Biochemist: What is the target, and where does the binder sit?

Structural biologist: It is LYR motif-containing protein 2 from Pezizomycotina fungi, possibly just one domain. An 86-residue minibinder lays two helices against a largely helical site with a hydrophobic core and charged edges. All structures and effects on binding here are computed, not measured, and may be mistaken.

Biochemist: The target sequence is: MAFKHFLQRSRVISLYREIIRGTRRIADPNTRAESRRYARDEFERHRDVTDLGHIRYLISTGKTEWQGMERYVDGM

The starting binder is: SQEDKLALLIDLVERFERGPSQWAIIFIRGFVKQLKSREIRIKARRLIRAWERSGSDSEALKRVARELLRVLDEALEEEEEEEEED

Suppose I say Phe27Trp/Gly30Leu would impair recognition of the target. True?

Structural biologist: True, predicted recognition is greatly impaired. Binder Phe27, on helix 2, originally nestles among target Ile26, Thr31, Met69, Tyr72, Val73 and Met76, which Gly30 only skirts. Both replacements add bulk, so crowding is plausible, but no reliable complex emerges.

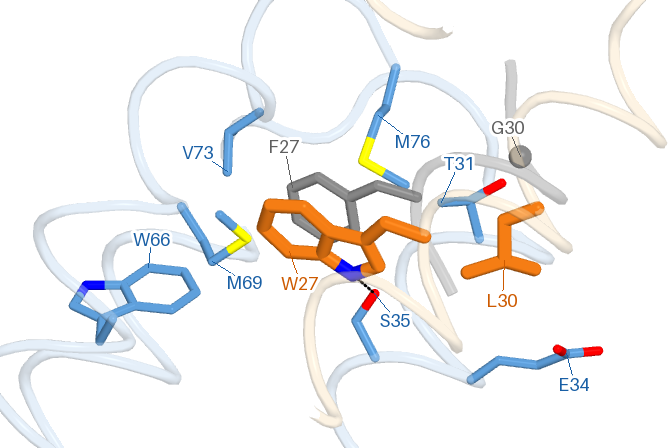
Phe27Trp/Gly30Leu near target Thr31, Met69 and Met76, with old side chains gray, new ones orange and target residues blue. Dashes in these pictures mark polar contacts in a single prediction; only those that persist from model to model count as bonds in the text.

Biochemist: True or false: relative to the running best, Arg15His/Gln34Glu would favor binding.

Structural biologist: False; it is predicted to disfavor binding. On helix 1, Arg15 lies against target Gly68, Met69 and Tyr72, which the shorter histidine hardly reaches. On helix 2, glutamate loses Gln34's hydrogen bond to the target's Met76 backbone and brings negative charge near its Asp28.

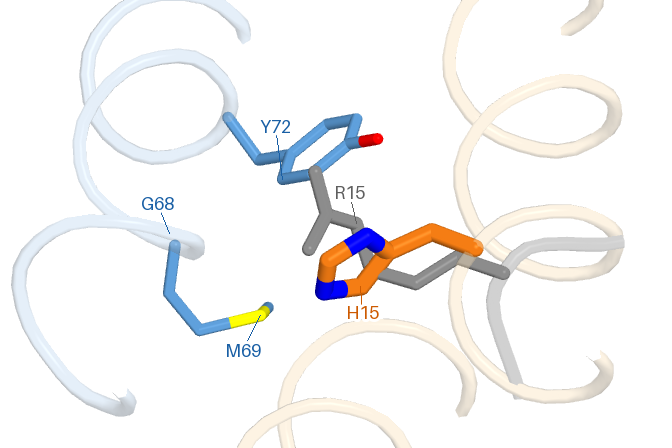
Arg15His beside target Gly68, Met69 and Tyr72.

Biochemist: What is the impact of Trp23Phe/Phe27Leu/Phe31Leu/Gln34Asn on binding strength?

Structural biologist: Predicted strength decreases. Three helix 2 aromatics shrink together. Position 23 loses target Ile19, Tyr38, Ala39 and Glu65, and both leucines lose Tyr72. Asn34 hydrogen-bonds to target Asp28, apparently too little to offset the thinner packing.

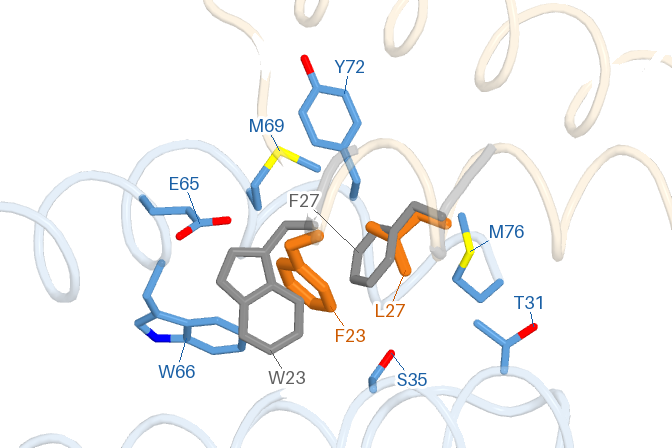
Trp23Phe/Phe27Leu among target Trp66, Met69 and Tyr72.

Biochemist: Lys5Arg/Phe27Tyr would impair recognition. True?

Structural biologist: True, and severely in the prediction. Lys5, on helix 1, hydrogen-bonds to the backbone of target Gly75 and Met76, which arginine could in principle do too. Tyrosine may push a hydroxyl into greasy surroundings, but there is no dependable pose to check.

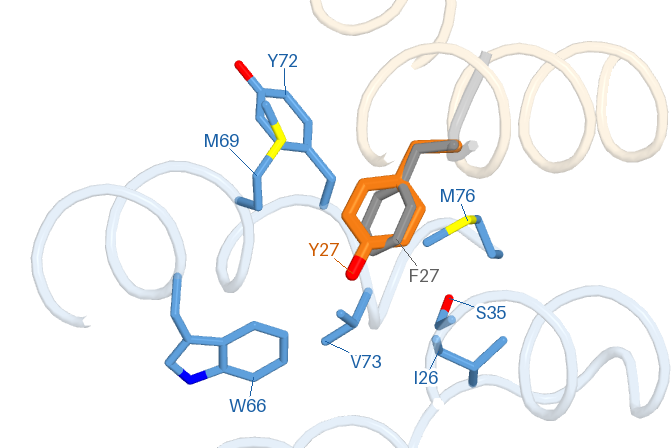
Phe27Tyr near target Ile26, Met69 and Val73.

Biochemist: Would Leu8Thr/Phe27Val favor binding over the running best?

Structural biologist: No, it is expected to disfavor binding strongly. On helix 1, threonine keeps Leu8's contact with target Tyr72 but loses Gly75. Valine no longer reaches target Ile26, Thr31 or Val73, suggesting an underfilled pocket. Binder Asp11 also loses its polar links.

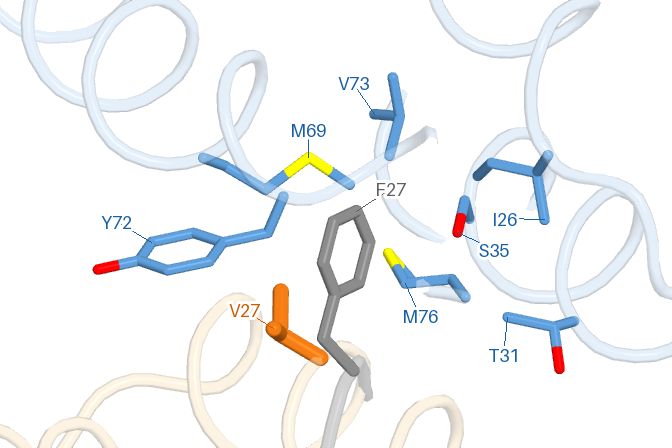
Phe27Val facing target Met69, Tyr72 and Met76.

Biochemist: How does Leu8Ile/Asp11Leu affect binding strength?

Structural biologist: Computed strength falls. Asp11, on helix 1, makes a salt bridge with target Arg71 and a hydrogen bond to Tyr72; leucine can make neither. Ile8 also loses touch with target Gly75.

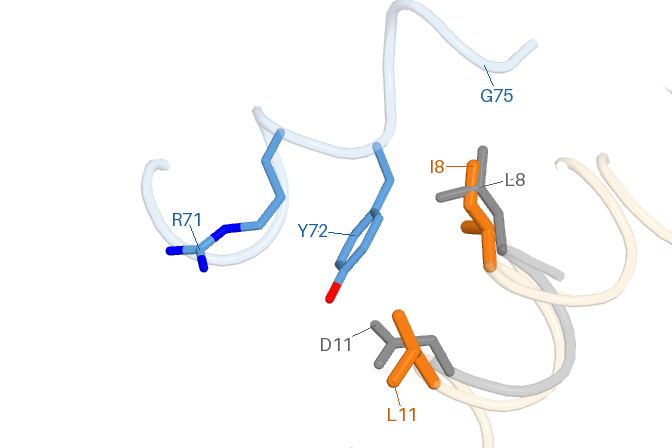
Leu8Ile/Asp11Leu beside target Arg71, Tyr72 and Gly75.

Biochemist: I propose that Trp23Asn/Ile26Met/Phe31Tyr/Gln34Lys would impair recognition. True?

Structural biologist: True, the predicted loss is large. Asn23 hydrogen-bonds to target Glu65 but keeps only Tyr38 and Met69 from tryptophan's broad packing. Lys34 loses glutamine's backbone hydrogen bond. Met26 adds contact with target Ser35, and Tyr31 bonds to the Tyr72 and Met76 backbones, yet these gains seemingly cannot replace the big ring.

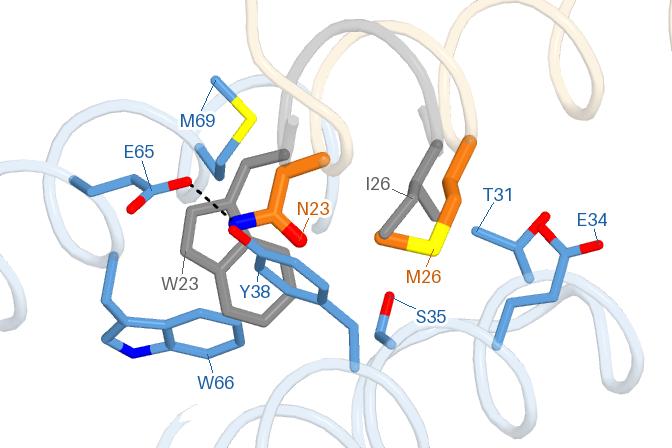
Trp23Asn/Ile26Met near target Ser35, Tyr38 and Glu65.

Biochemist: True or false: Lys5Arg/Asp11Tyr/Phe27Met/Phe31Met would favor binding.

Structural biologist: False; modelled binding is far poorer. The variant removes the acid paired with target Arg71 and swaps two rings that flank Tyr72 and Met76 for flexible chains. With no credible docking, I cannot apportion the blame.

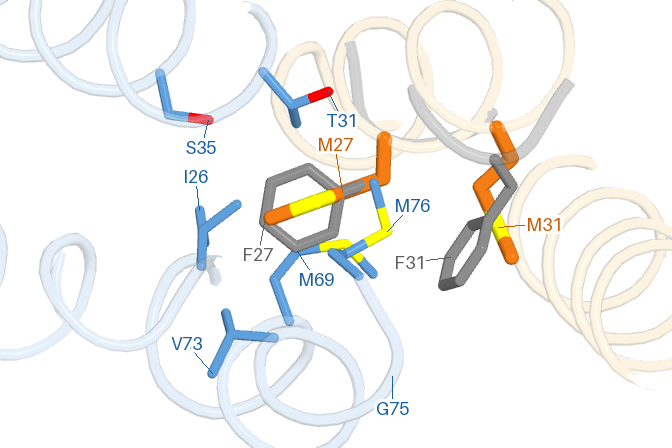
Phe27Met/Phe31Met near target Met69, Gly75 and Met76.

Biochemist: Identify the impact of Phe27Asn/Gln34Tyr on binding strength.

Structural biologist: Predicted strength drops sharply. The complex is too uncertain to read, but a small polar amide probably suits Phe27's hydrophobic pocket poorly, and tyrosine may not reproduce Gln34's bond to the target backbone.

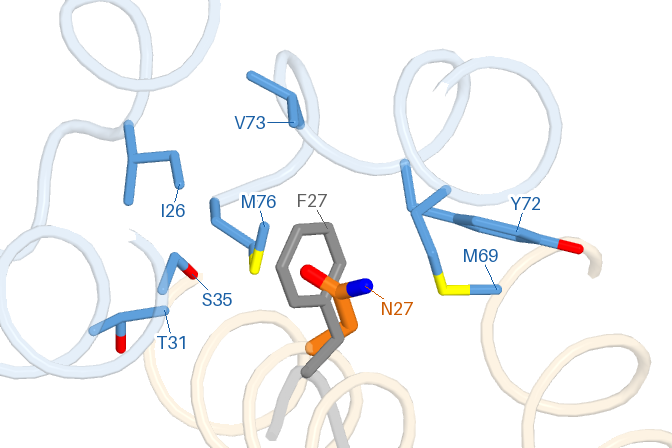
Phe27Asn near target Ile26, Met69 and Val73.

Biochemist: Leu12Trp/Arg15Lys/Gly30Tyr/Gln34Lys would impair recognition. True?

Structural biologist: True, heavily so in the model. Leu12, on helix 1, touches target Met69 and Tyr72, whereas tryptophan keeps only Met69. Neither new lysine holds a steady contact. Tyr30 does reach target Asp28, Thr31 and Met76, but binder Lys5 loses both backbone bonds, suggesting the added bulk shifts the fit.

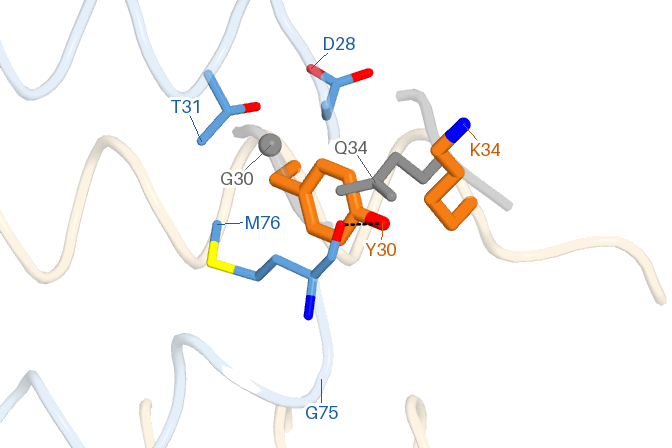
Gly30Tyr/Gln34Lys near target Asp28, Thr31 and Met76.

Biochemist: Relative to the running best, would Leu8Asp/Arg15Ile/Phe27Ile/Gln34Asp favor binding?

Structural biologist: No, the prediction is much worse, without a trustworthy pose. Positions 8, 15 and 27 all originally pack against target Tyr72, so changing them together may dismantle that cluster. Asp34 could also repel target Asp28.

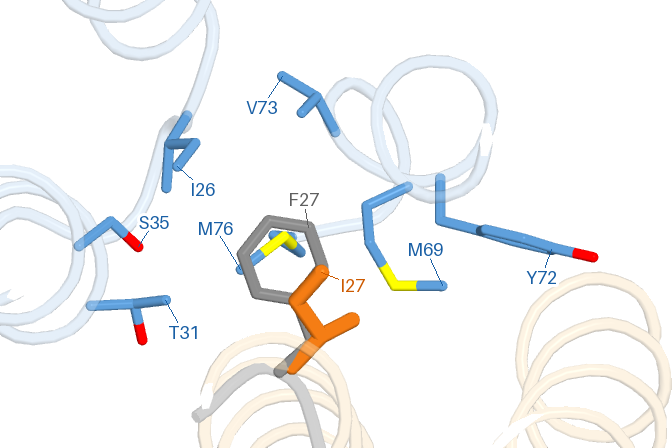
Phe27Ile near target Met69, Tyr72 and Val73.

Biochemist: What does Ser21Asp/Arg29Lys do to binding strength?

Structural biologist: Predicted strength increases. Lys29, on helix 2, preserves arginine's salt bridge with target Glu34. Loop residue 21, previously without steady contact, now grazes target Glu65. Binder Arg15 gains a hydrogen bond to the target's Gly68 backbone, while a few other contacts fade, so the interface does not clearly explain the gain. This becomes the running best.

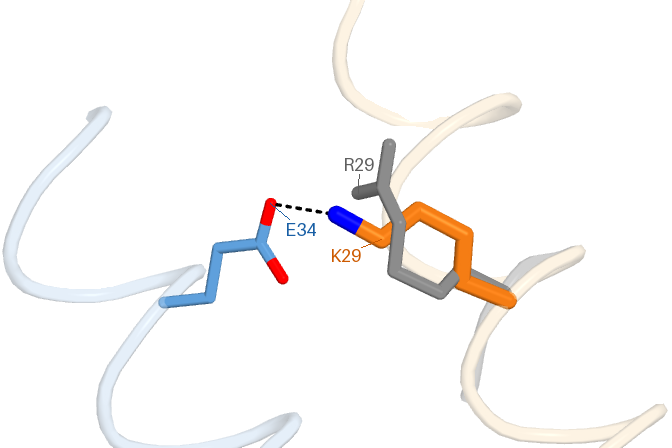
Arg29Lys beside target Glu34.

Biochemist: On that background, Asp11Val/Leu12Ala/Phe27Asn/Phe31Lys would impair recognition. True?

Structural biologist: True, predicted recognition suffers greatly. All four original residues contact target Tyr72. The mutations remove the partner for target Arg71 and strip away hydrophobic surface, which may be why no convincing complex forms.

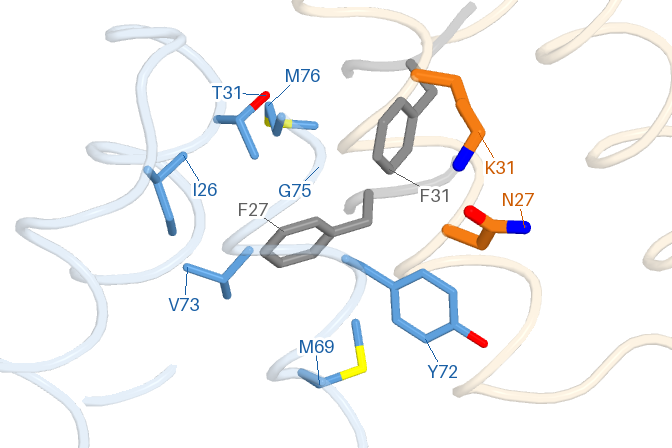
Phe27Asn/Phe31Lys laid onto the earlier design's pose, near target Tyr72, Gly75 and Met76.

Biochemist: True or false: Asp4Arg/Trp23Leu would favor binding.

Structural biologist: False; it is computed to disfavor binding. Position 4, on helix 1, has no steady target contact either way. Leu23 retains target Ser35, Tyr38 and Met69 but loses Ile19, Glu65 and Trp66, so its smaller size is the likelier cause. Binder Lys29's salt bridge also disappears.

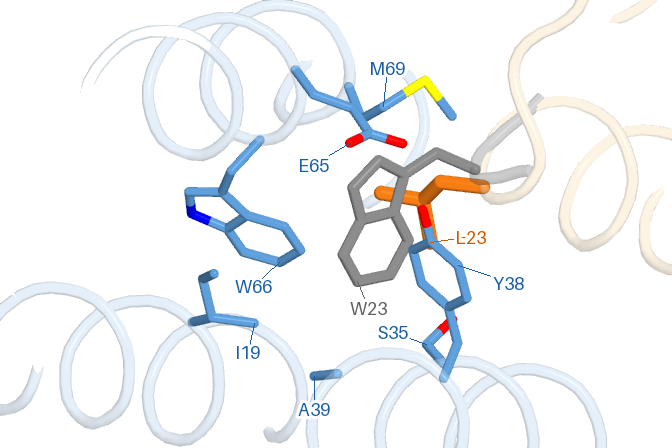
Trp23Leu among target Ile19, Tyr38, Trp66 and Met69.

Biochemist: And the impact of Lys5Arg/Gln22Pro on binding strength?

Structural biologist: A large predicted decrease. Arg5 still bonds to the target's Gly75 backbone, and Pro22, at the start of helix 2, still touches Tyr38. Elsewhere, binder Leu8, Asp11 and Phe27 lose some packing, and Asp21 sits near the like charge of target Glu65. Proline may nudge the helix, though the retained contacts leave so large a drop poorly explained.

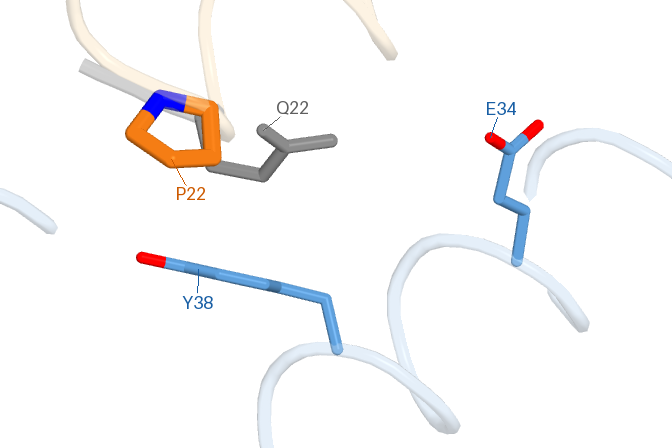
Gln22Pro near target Glu34 and Tyr38.

Biochemist: Asp11Gln/Phe27Met would impair recognition. True?

Structural biologist: True, according to the prediction. Neutral Gln11 still leans on target Tyr72 but loses both the hydrogen bond to it and the Arg71 salt bridge. Met27 keeps only target Val73, so hydrophobicity alone seems insufficient there.

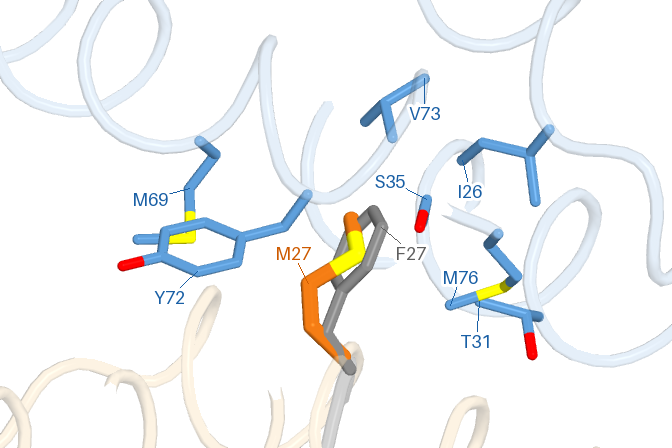
Phe27Met near target Met69, Tyr72 and Val73.

Biochemist: Would Lys5Arg/Leu8Lys/Asp21Ser/Lys33Arg favor binding over the running best?

Structural biologist: Yes, it is predicted to. On helix 2, Lys33 had no steady contact, whereas Arg33 forms a salt bridge with target Asp28 and a hydrogen bond to Thr31. Arg5 keeps the bond to target Gly75, while Lys8 trades leucine's packing for glancing contact with Arg71, Tyr72 and Asp74. Restoring Ser21 removes an acid near target Glu65. Arg33 is an attractive explanation, but its effect is not isolated. This variant is carried forward.

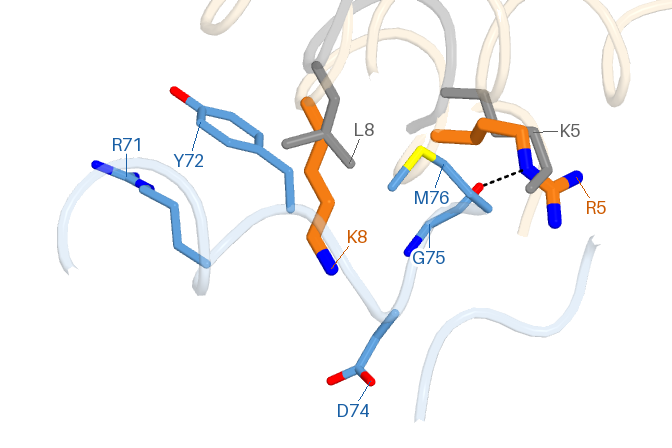
Leu8Lys/Lys5Arg near target Tyr72, Asp74 and Gly75.

Biochemist: How does Gln2Asp/Gln22Pro affect binding strength?

Structural biologist: Expected strength decreases. Position 2, on helix 1, makes no steady contact before or after, and Pro22 keeps glutamine's contact with target Tyr38. Binder Phe27 loses its recently gained packing on target Trp66, and Arg15 lies near the like-charged target Arg71, again hinting at a shifted fit.

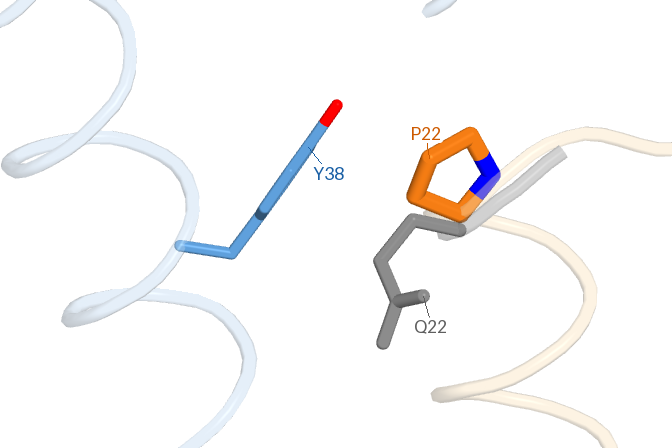
Gln22Pro beside target Tyr38.

Biochemist: Which design comes out best overall?

Structural biologist: The one carrying Lys5Arg/Leu8Lys/Arg29Lys/Lys33Arg relative to the start, with a confidently predicted interface. Its sequence is: SQEDRLAKLIDLVERFERGPSQWAIIFIKGFVRQLKSREIRIKARRLIRAWERSGSDSEALKRVARELLRVLDEALEEEEEEEEED

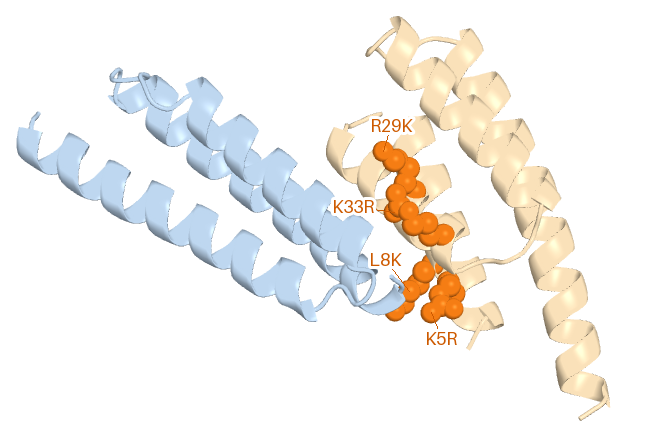
The whole final complex, with the target pale blue, the binder pale orange and side chains that differ from the start as orange spheres.

Biochemist: So what does this target want from a binder?

Structural biologist: The predictions favor an aromatic core on helix 2: Trp23 spanning target Ile19, Tyr38, Trp66 and Met69, Phe27 filling the pocket by Met69, Tyr72 and Val73, and Phe31 covering Gly75 and Met76. Binder Leu12 and the long Arg15 side chain pack on target Tyr72, while Gln22 and Ile26 rest on Tyr38.

Around that core, they favor complementary polar groups: Asp11 for target Arg71 and Tyr72, Lys29 for Glu34, Arg33 for Asp28, and a long hydrogen-bond donor at position 5 for the Gly75 backbone.

They argue against shrinking Trp23, replacing Phe27, neutralizing Asp11, adding bulk at position 30, or placing proline at 22 or an acid at 34. Because the mutations always came in groups, these preferences are inferences, best supported by the repeated predicted losses at positions 11, 23 and 27.